The starting design was a 74-residue helical minibinder set against ferredoxin III from Alphaproteobacteria. The structures and the effects on binding described here were all computed, so they are plausible estimates and not measurements.

Target sequence: MGEHKTRGGATWTPQYLTEIDPVTCIGCGRCFKVCPQNVMTLYGVNDEGEILGAVTQDDDDDFDGDLNRKIMAVEHPDSCIGCNACSKVCPKNCQTHVSADTLSA

Starting design: SGEAEKALDKIIELAEKYKKIFEKNPEKYKEEGLKIADELAKDLKEVAKGVDNIEDIAEASLLIADIYVILYPS

Predicted complex (target, then binder):
Amino acid sequence: MGEHKTRGGATWTPQYLTEIDPVTCIGCGRCFKVCPQNVMTLYGVNDEGEILGAVTQDDDDDFDGDLNRKIMAVEHPDSCIGCNACSKVCPKNCQTHVSADTLSA
Amino acid sequence: SGEAEKALDKIIELAEKYKKIFEKNPEKYKEEGLKIADELAKDLKEVAKGVDNIEDIAEASLLIADIYVILYPS
């Protein structure tokens, strides 16, 4: 599997999501919306960056006032098909991918 | 399943159609277009469970991503 093609015949090299930088991520959820697989989970974190628990975009839980912000995290990287849609929609460029070419070399 | 593959074909067809429409006047279509993209993305997540062709799933996801990029301000 060294080469993938779209329906239209364009060559595509899978780019697998490995990490989302928790400092840079703003928790906007665009990457989660566009991802066709169950790869990512939105988390609430405290002011030290510690995870408080999984949340949704509409969740009002403030964790007894400890909620500082929301971040997207890679939860199931083995489910990633490498479409790279999440990188395309990310407004902060906070994601790291590994190319299938690198893995198969 | 064959039903899931037909649904994926429809998602790709619609995403291609809407991308072309929205890119011509993204500000006019922003609110409606984002709702359409959200629905396509939701449908893709469900359809992908029944489809083996990851290249087609990736194409659908990238087309929907293009719609978001067109409609979200830079």

The binder's third helix made most of the contacts, running from the target's N-terminal loop, past Pro36 and Ile81, to a helical surface bearing Val34, Ala85 and Lys88. The second helix lay by target Lys33 and Pro36, the first reached target Arg7, and the tail rested on target Arg30. This design was the initial reference, meaning the best so far, on which each mutant was built and against which it was judged.

The first mutant was Ala48Ile/Leu62Ala. Ala48, in the second helix, had grazed target Pro36 and Gln37, and Leu62, in the third, had rested on target Ala85. The pair was predicted to be tolerated, and the reference stayed. Ile48 settled against target Pro36, while Ala62 only brushed its neighbours. Nonpolar contact gained at one site may have offset that lost at the other.

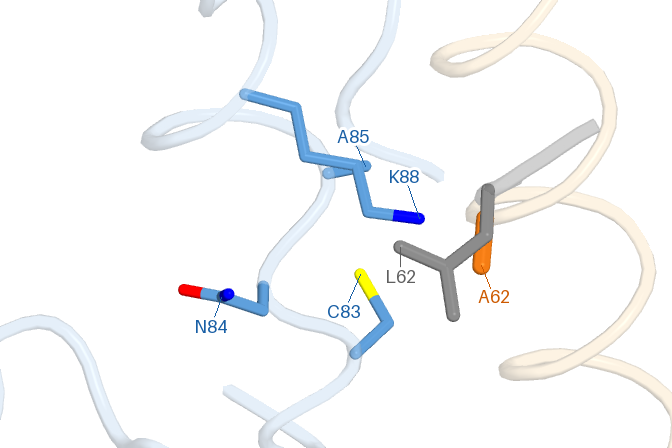
Leu62Ala beside target Cys83, Ala85 and Lys88, with the old side chain gray, the new one orange and target residues blue. In every panel, a dashed line is a polar contact in that particular model; the description keeps to bonds found in a majority of the models.

In Asp9Pro/Ile54Val, the first change removed a salt bridge from the first helix to target Arg7, and the second shortened a third-helix side chain lying on target Ile81. Predicted affinity was about the same, and neither change was kept. Val54 still reached target Ile81. Pro9 made no lasting contact, and binder Asp56 also lost its bridge to target Arg7, which suggests that these charge pairs were dispensable.

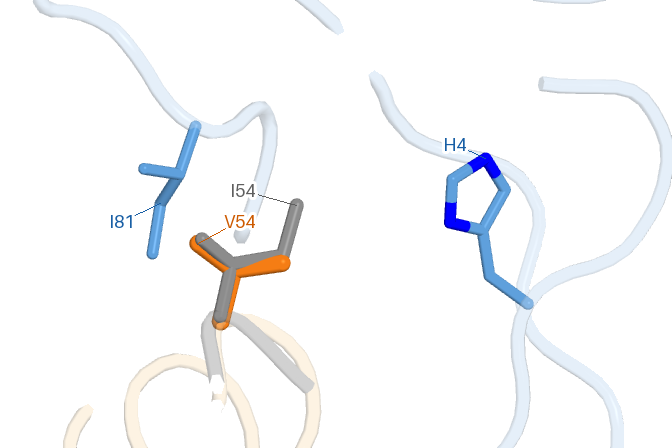
Ile54Val with target His4 and Ile81.

Next came Ala41Arg/Glu59Asp. Ala41, in the second helix, had scarcely reached target Lys33. Glu59, in the third, had lain against target Thr6 and Arg7 and hydrogen-bonded to the latter's backbone. The modelled interaction got weaker, and the mutant was dropped. Arg41 bonded to the backbone of target Lys33, but the shorter Asp59 touched only target Thr6. Either the lost reach or the positive charge placed beside a lysine could have been responsible.

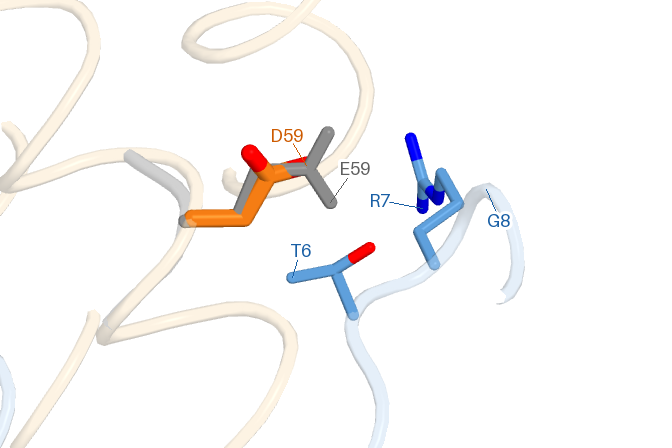
Glu59Asp with target Thr6, Arg7 and Gly8.

Asp38Glu/Ala41His altered the second helix, where Asp38 had formed a salt bridge with target Lys33 and Ala41 had grazed the same residue. This pair was predicted to be advantageous and became the reference. His41 hydrogen-bonded to the backbone of target Phe32, Lys33 and Cys35 and lay against Lys33 and Val34, while binder Lys45 gave up its bonds to that stretch. Glu38 had no regular partner. Backbone groups left exposed at the end of a helix suit a polar ring, making histidine a plausible source of the gain, although the changes were not separated.

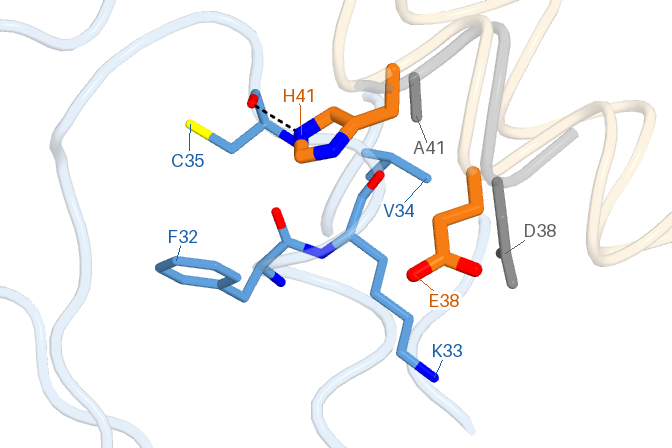
Ala41His and Asp38Glu with target Phe32, Lys33, Val34 and Cys35.

Leu44Arg/Ser61Asn replaced residues of the second and third helices that both touched target Pro36, with Ser61 also bonding to the backbone of target Val34. The result was a predicted loss, and the reference stood. Arg44 bonded to the backbone of target Lys33 and Val34, but Asn61 lacked the serine's bond, and binder His41 lost its bonds to target Phe32 and Cys35. The larger side chains may have crowded a site that was already well filled.

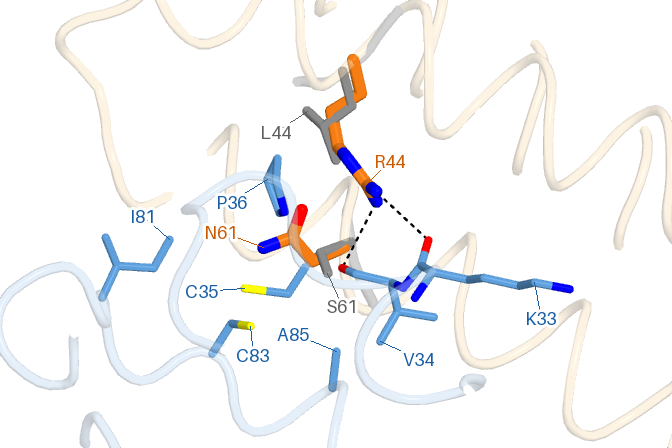
Ser61Asn and Leu44Arg with target Lys33, Val34, Cys35, Pro36 and Cys83.

His41Val/Ile54His exchanged the histidine bonded to the target's backbone and the isoleucine lying on target Ile81. Predicted affinity was lower, so both were set aside. His54 still touched target Ile81, whereas Val41 kept only a contact with target Val34. A valine side chain cannot form hydrogen bonds, which may explain the result, though a polar ring may also have been a poorer partner for Ile81.

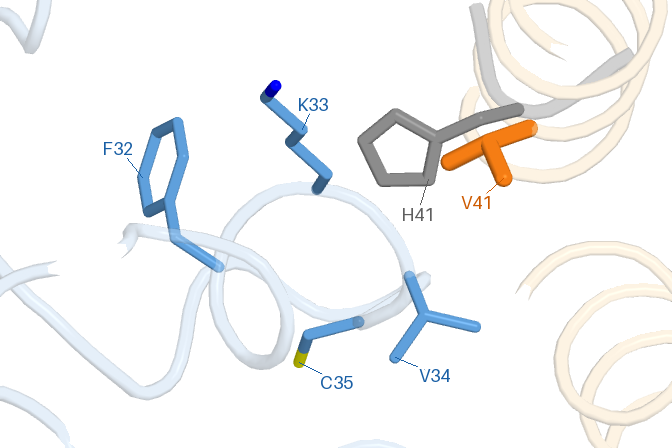
His41Val with target Phe32, Lys33, Val34 and Cys35.

His41Ala/Ser61Ala trimmed both side chains that bonded to the target's backbone between Phe32 and Cys35. The combination was predicted to be damaging and was not retained. Ala41 hardly met the target, and Ala61 lay on target Pro36 and Cys83 without a hydrogen bond. Binder Glu38 gained a salt bridge to target Lys33, and binder Lys45 bonded again to target Phe32, but these apparently could not replace what was removed.

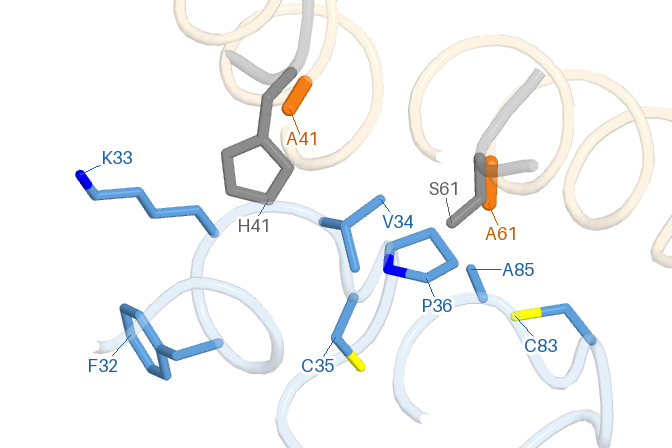
Ser61Ala and His41Ala with target Phe32, Lys33, Val34, Cys35 and Pro36.

In Ile12Leu/Tyr72Asp, the original residues had each rested on a target arginine, Ile12 of the first helix on Arg7 and Tyr72 of the tail on Arg30. Modelled binding was essentially unchanged, as was the choice of reference. Leu12 preserved its contact. Asp72 formed a salt bridge and, through its backbone, a hydrogen bond with target Arg30, while binder Asp56 lost its bridge to target Arg7. Exposed charge pairs compete with water, which may be why the new one brought no evident benefit.

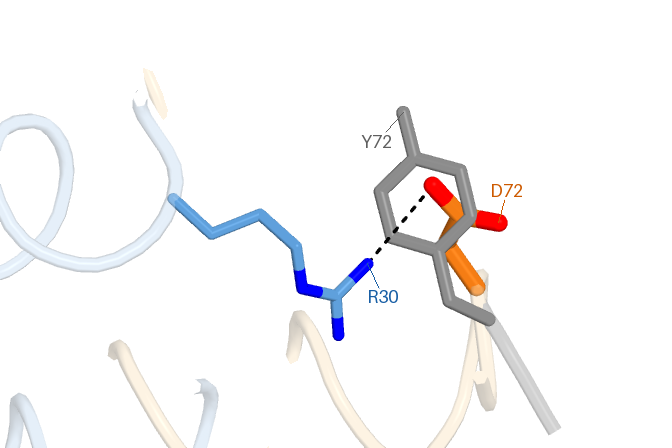
Tyr72Asp with target Arg30.

Asp43Asn/Tyr72Leu neutralized a second-helix residue that had no regular target contact and replaced the tyrosine on target Arg30. The modelled interaction got stronger, and both changes were carried forward. Leu72 lay against the arginine and bonded to it through its own backbone, while Asn43 stayed out of the interface. Asp72 had made such a bond too, so leucine's fit against the arginine's hydrocarbon stem is a likelier explanation, unless the benefit came indirectly from Asn43.

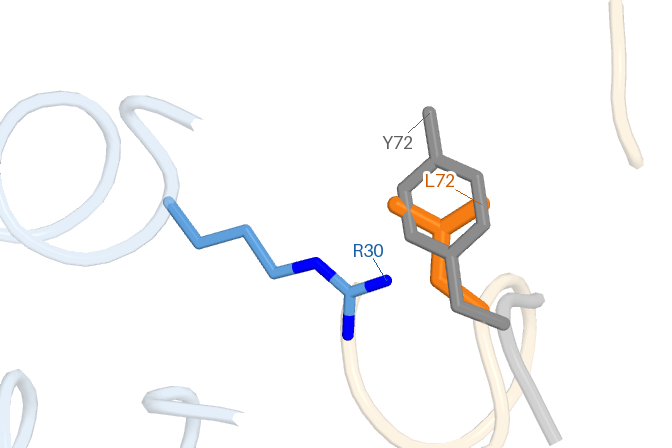
Tyr72Leu with target Arg30.

Leu44Val/Tyr68Trp shrank the side chain on target Pro36 and enlarged one, late in the third helix, that covered target Lys33 and Val34. Neither a gain nor a loss was predicted, and the reference was kept. Trp68 extended its contacts to target Arg30 and Val89, but Val44 drew back from Pro36, and binder Ala65 and Val69 lost contact with target Val34 and Lys88, respectively. Packing seemed to have been redistributed more than improved.

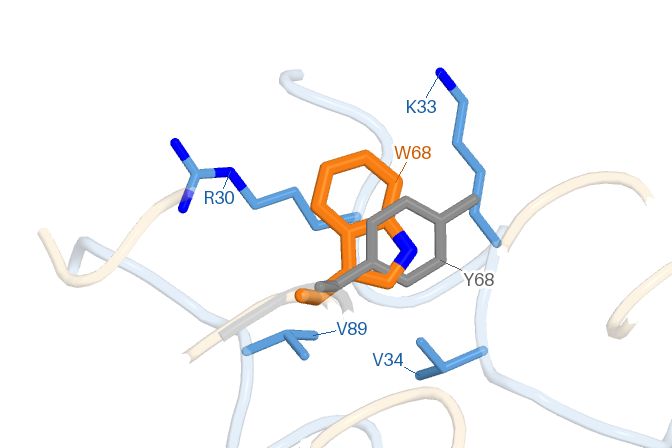
Tyr68Trp with target Arg30, Lys33, Val34 and Val89.

Asp9Asn/His41Asn put amides in place of the aspartate paired with target Arg7 and the histidine bonded to target Phe32, Lys33 and Cys35. Predicted affinity fell, and the mutant went no further. Asn9 hydrogen-bonded to target Arg7, and Asn41 kept the histidine's contacts except the bond to target Phe32. Since losing the Asp9 bridge had been tolerated earlier, the likelier cause was that asparagine imitated the ring incompletely.

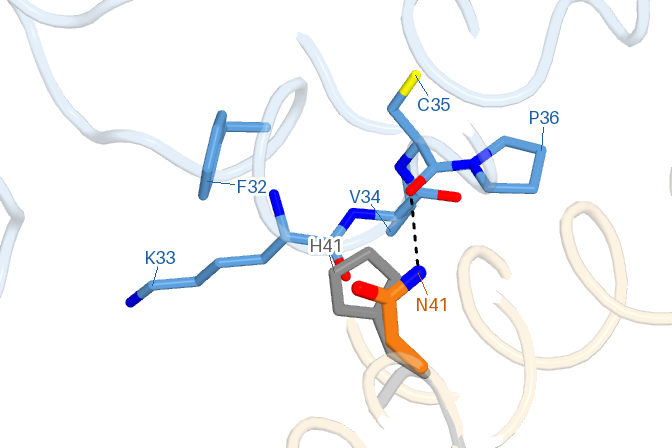
His41Asn with target Phe32, Lys33, Val34 and Cys35.

Glu59Trp/Tyr68Arg changed the glutamate bonded to the backbone of target Arg7 and the tyrosine over target Lys33 and Val34. These changes were predicted to be tolerated but did not displace the reference. Trp59 lay on target Thr6 and Arg7 without the hydrogen bond, and Arg68 kept the tyrosine's contacts despite the like charge of Lys33. At both positions, a side chain long enough to cover the surface may have mattered more than its exact chemistry.

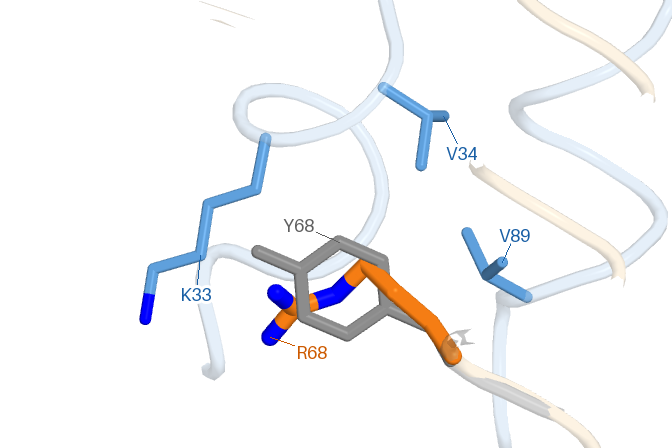
Tyr68Arg with target Lys33, Val34 and Val89.

In Lys6Ala/Glu55Asn, Lys6 of the first helix had lacked any lasting target contact. Glu55, early in the third helix, had touched target His4, Lys5 and Trp12 and hydrogen-bonded to His4. A gain was predicted, and this mutant became the reference. Asn55 bonded to the backbone of target Glu3 and Lys5 and also to Trp12, while Ala6 remained clear of the target. An amide can both donate and accept hydrogen bonds, which probably suited this loop, although a contribution from Ala6 could not be excluded.

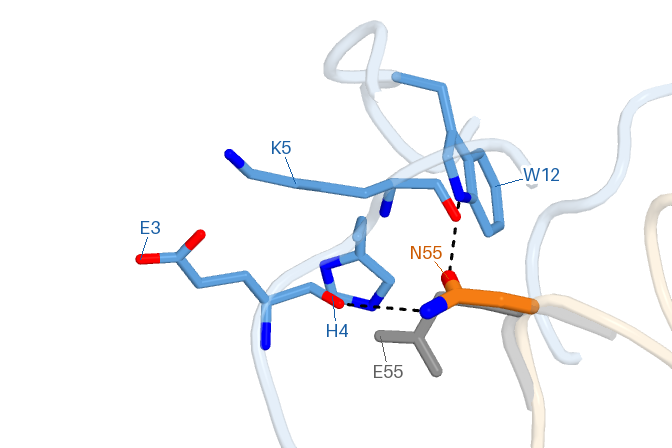
Glu55Asn with target Glu3, His4, Lys5 and Trp12.

Ile57Phe/Ala65Ser altered the third helix, where Ile57 had spanned target Pro36 and Ile81, and Ala65 had sat against target Val34, Ala85 and Lys88. The modelled interaction got much weaker, and the pair was discarded. Phe57 no longer touched target Ile81, and both Ser65 and binder Val69 lost contact with target Lys88. A rigid ring or a hydroxyl in these close, largely nonpolar sites may have unseated the helix.

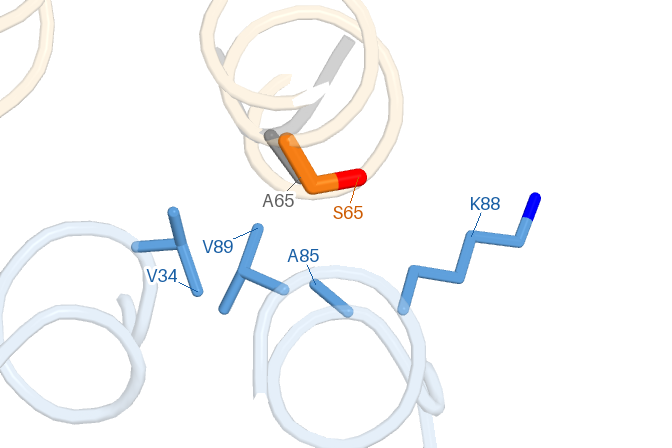
Ala65Ser with target Val34, Ala85, Lys88 and Val89.

Glu38Asp/Leu71Val shortened side chains in the second helix and at the end of the third, neither of which had regularly touched the target. Predicted affinity was lower, and the reference held. The new residues made no lasting contacts either, and the binder even gained some with target Val89 and Arg30, so the contacts did not explain the loss. Aspartate and valine favor helices less than the residues they replaced, which is one possible cause.

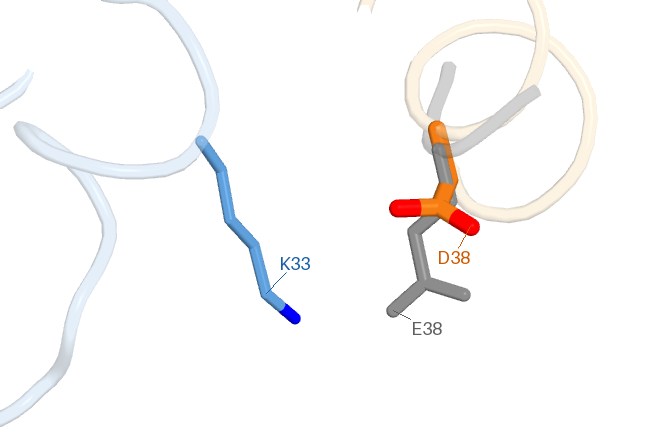
Glu38Asp with target Lys33.

Ile12Pro/Pro73Ile changed the first-helix residue lying on target Arg7 and a tail residue that skimmed target Arg30. The predicted loss was large, and neither change was adopted. Both new residues kept similar contacts, but binder Asp9 and Asp56 lost their bridges to target Arg7, and binder Glu59 traded its bond to that residue's backbone for a salt bridge. Those bridges had been lost before without a predicted cost, so distortion of the helix by proline at this position seemed more likely, though Ile73 may have contributed.

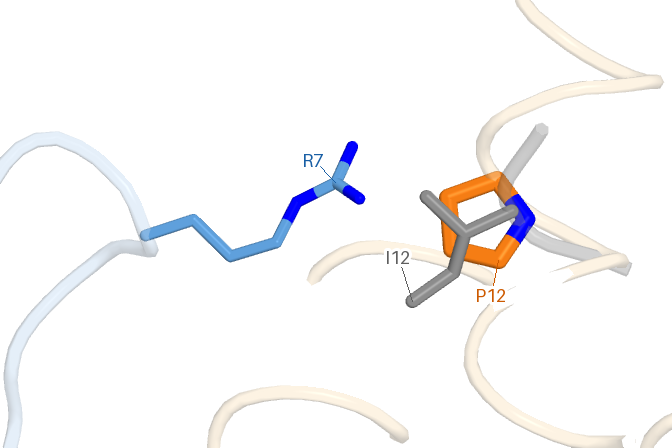
Ile12Pro with target Arg7.

The best design overall was therefore the Lys6Ala/Glu55Asn mutant, which also carried Asp38Glu/Ala41His and Asp43Asn/Tyr72Leu. Its predicted binding was far better than that of the starting design, and its interface was modelled with confidence.

Final design: SGEAEAALDKIIELAEKYKKIFEKNPEKYKEEGLKIAEELHKNLKEVAKGVDNINDIAEASLLIADIYVILLPS

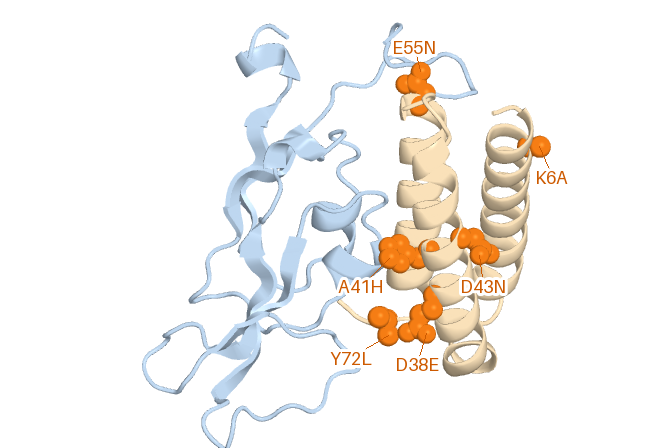
The whole final complex, with the target pale blue, the binder pale orange and the side chains that differ from the start shown as orange spheres.

Because the changes came in pairs, the preferences of this target remain inferences. The predictions favor compact polar side chains that bond to its backbone: binder His41 and Ser61 along target Phe32 to Cys35, and binder Asn55 at the N-terminal loop. Around these they favor aliphatic packing, with binder Leu44 and Ile57 on target Pro36, Ile54 and Ile57 on target Ile81, a small Ala65 against target Val34, Ala85 and Lys88, and Leu72 along target Arg30. Binder positions 59 and 68 appear to accept varied large side chains, and the salt bridges to target Arg7 and Lys33 seem secondary. The predictions argue against replacing His41, crowding it from positions 44 and 61, combining a ring at 57 with a hydroxyl at 65, or placing proline at 12. They also suggest caution in shortening helical residues such as Glu38 and Leu71, even where these do not touch the target.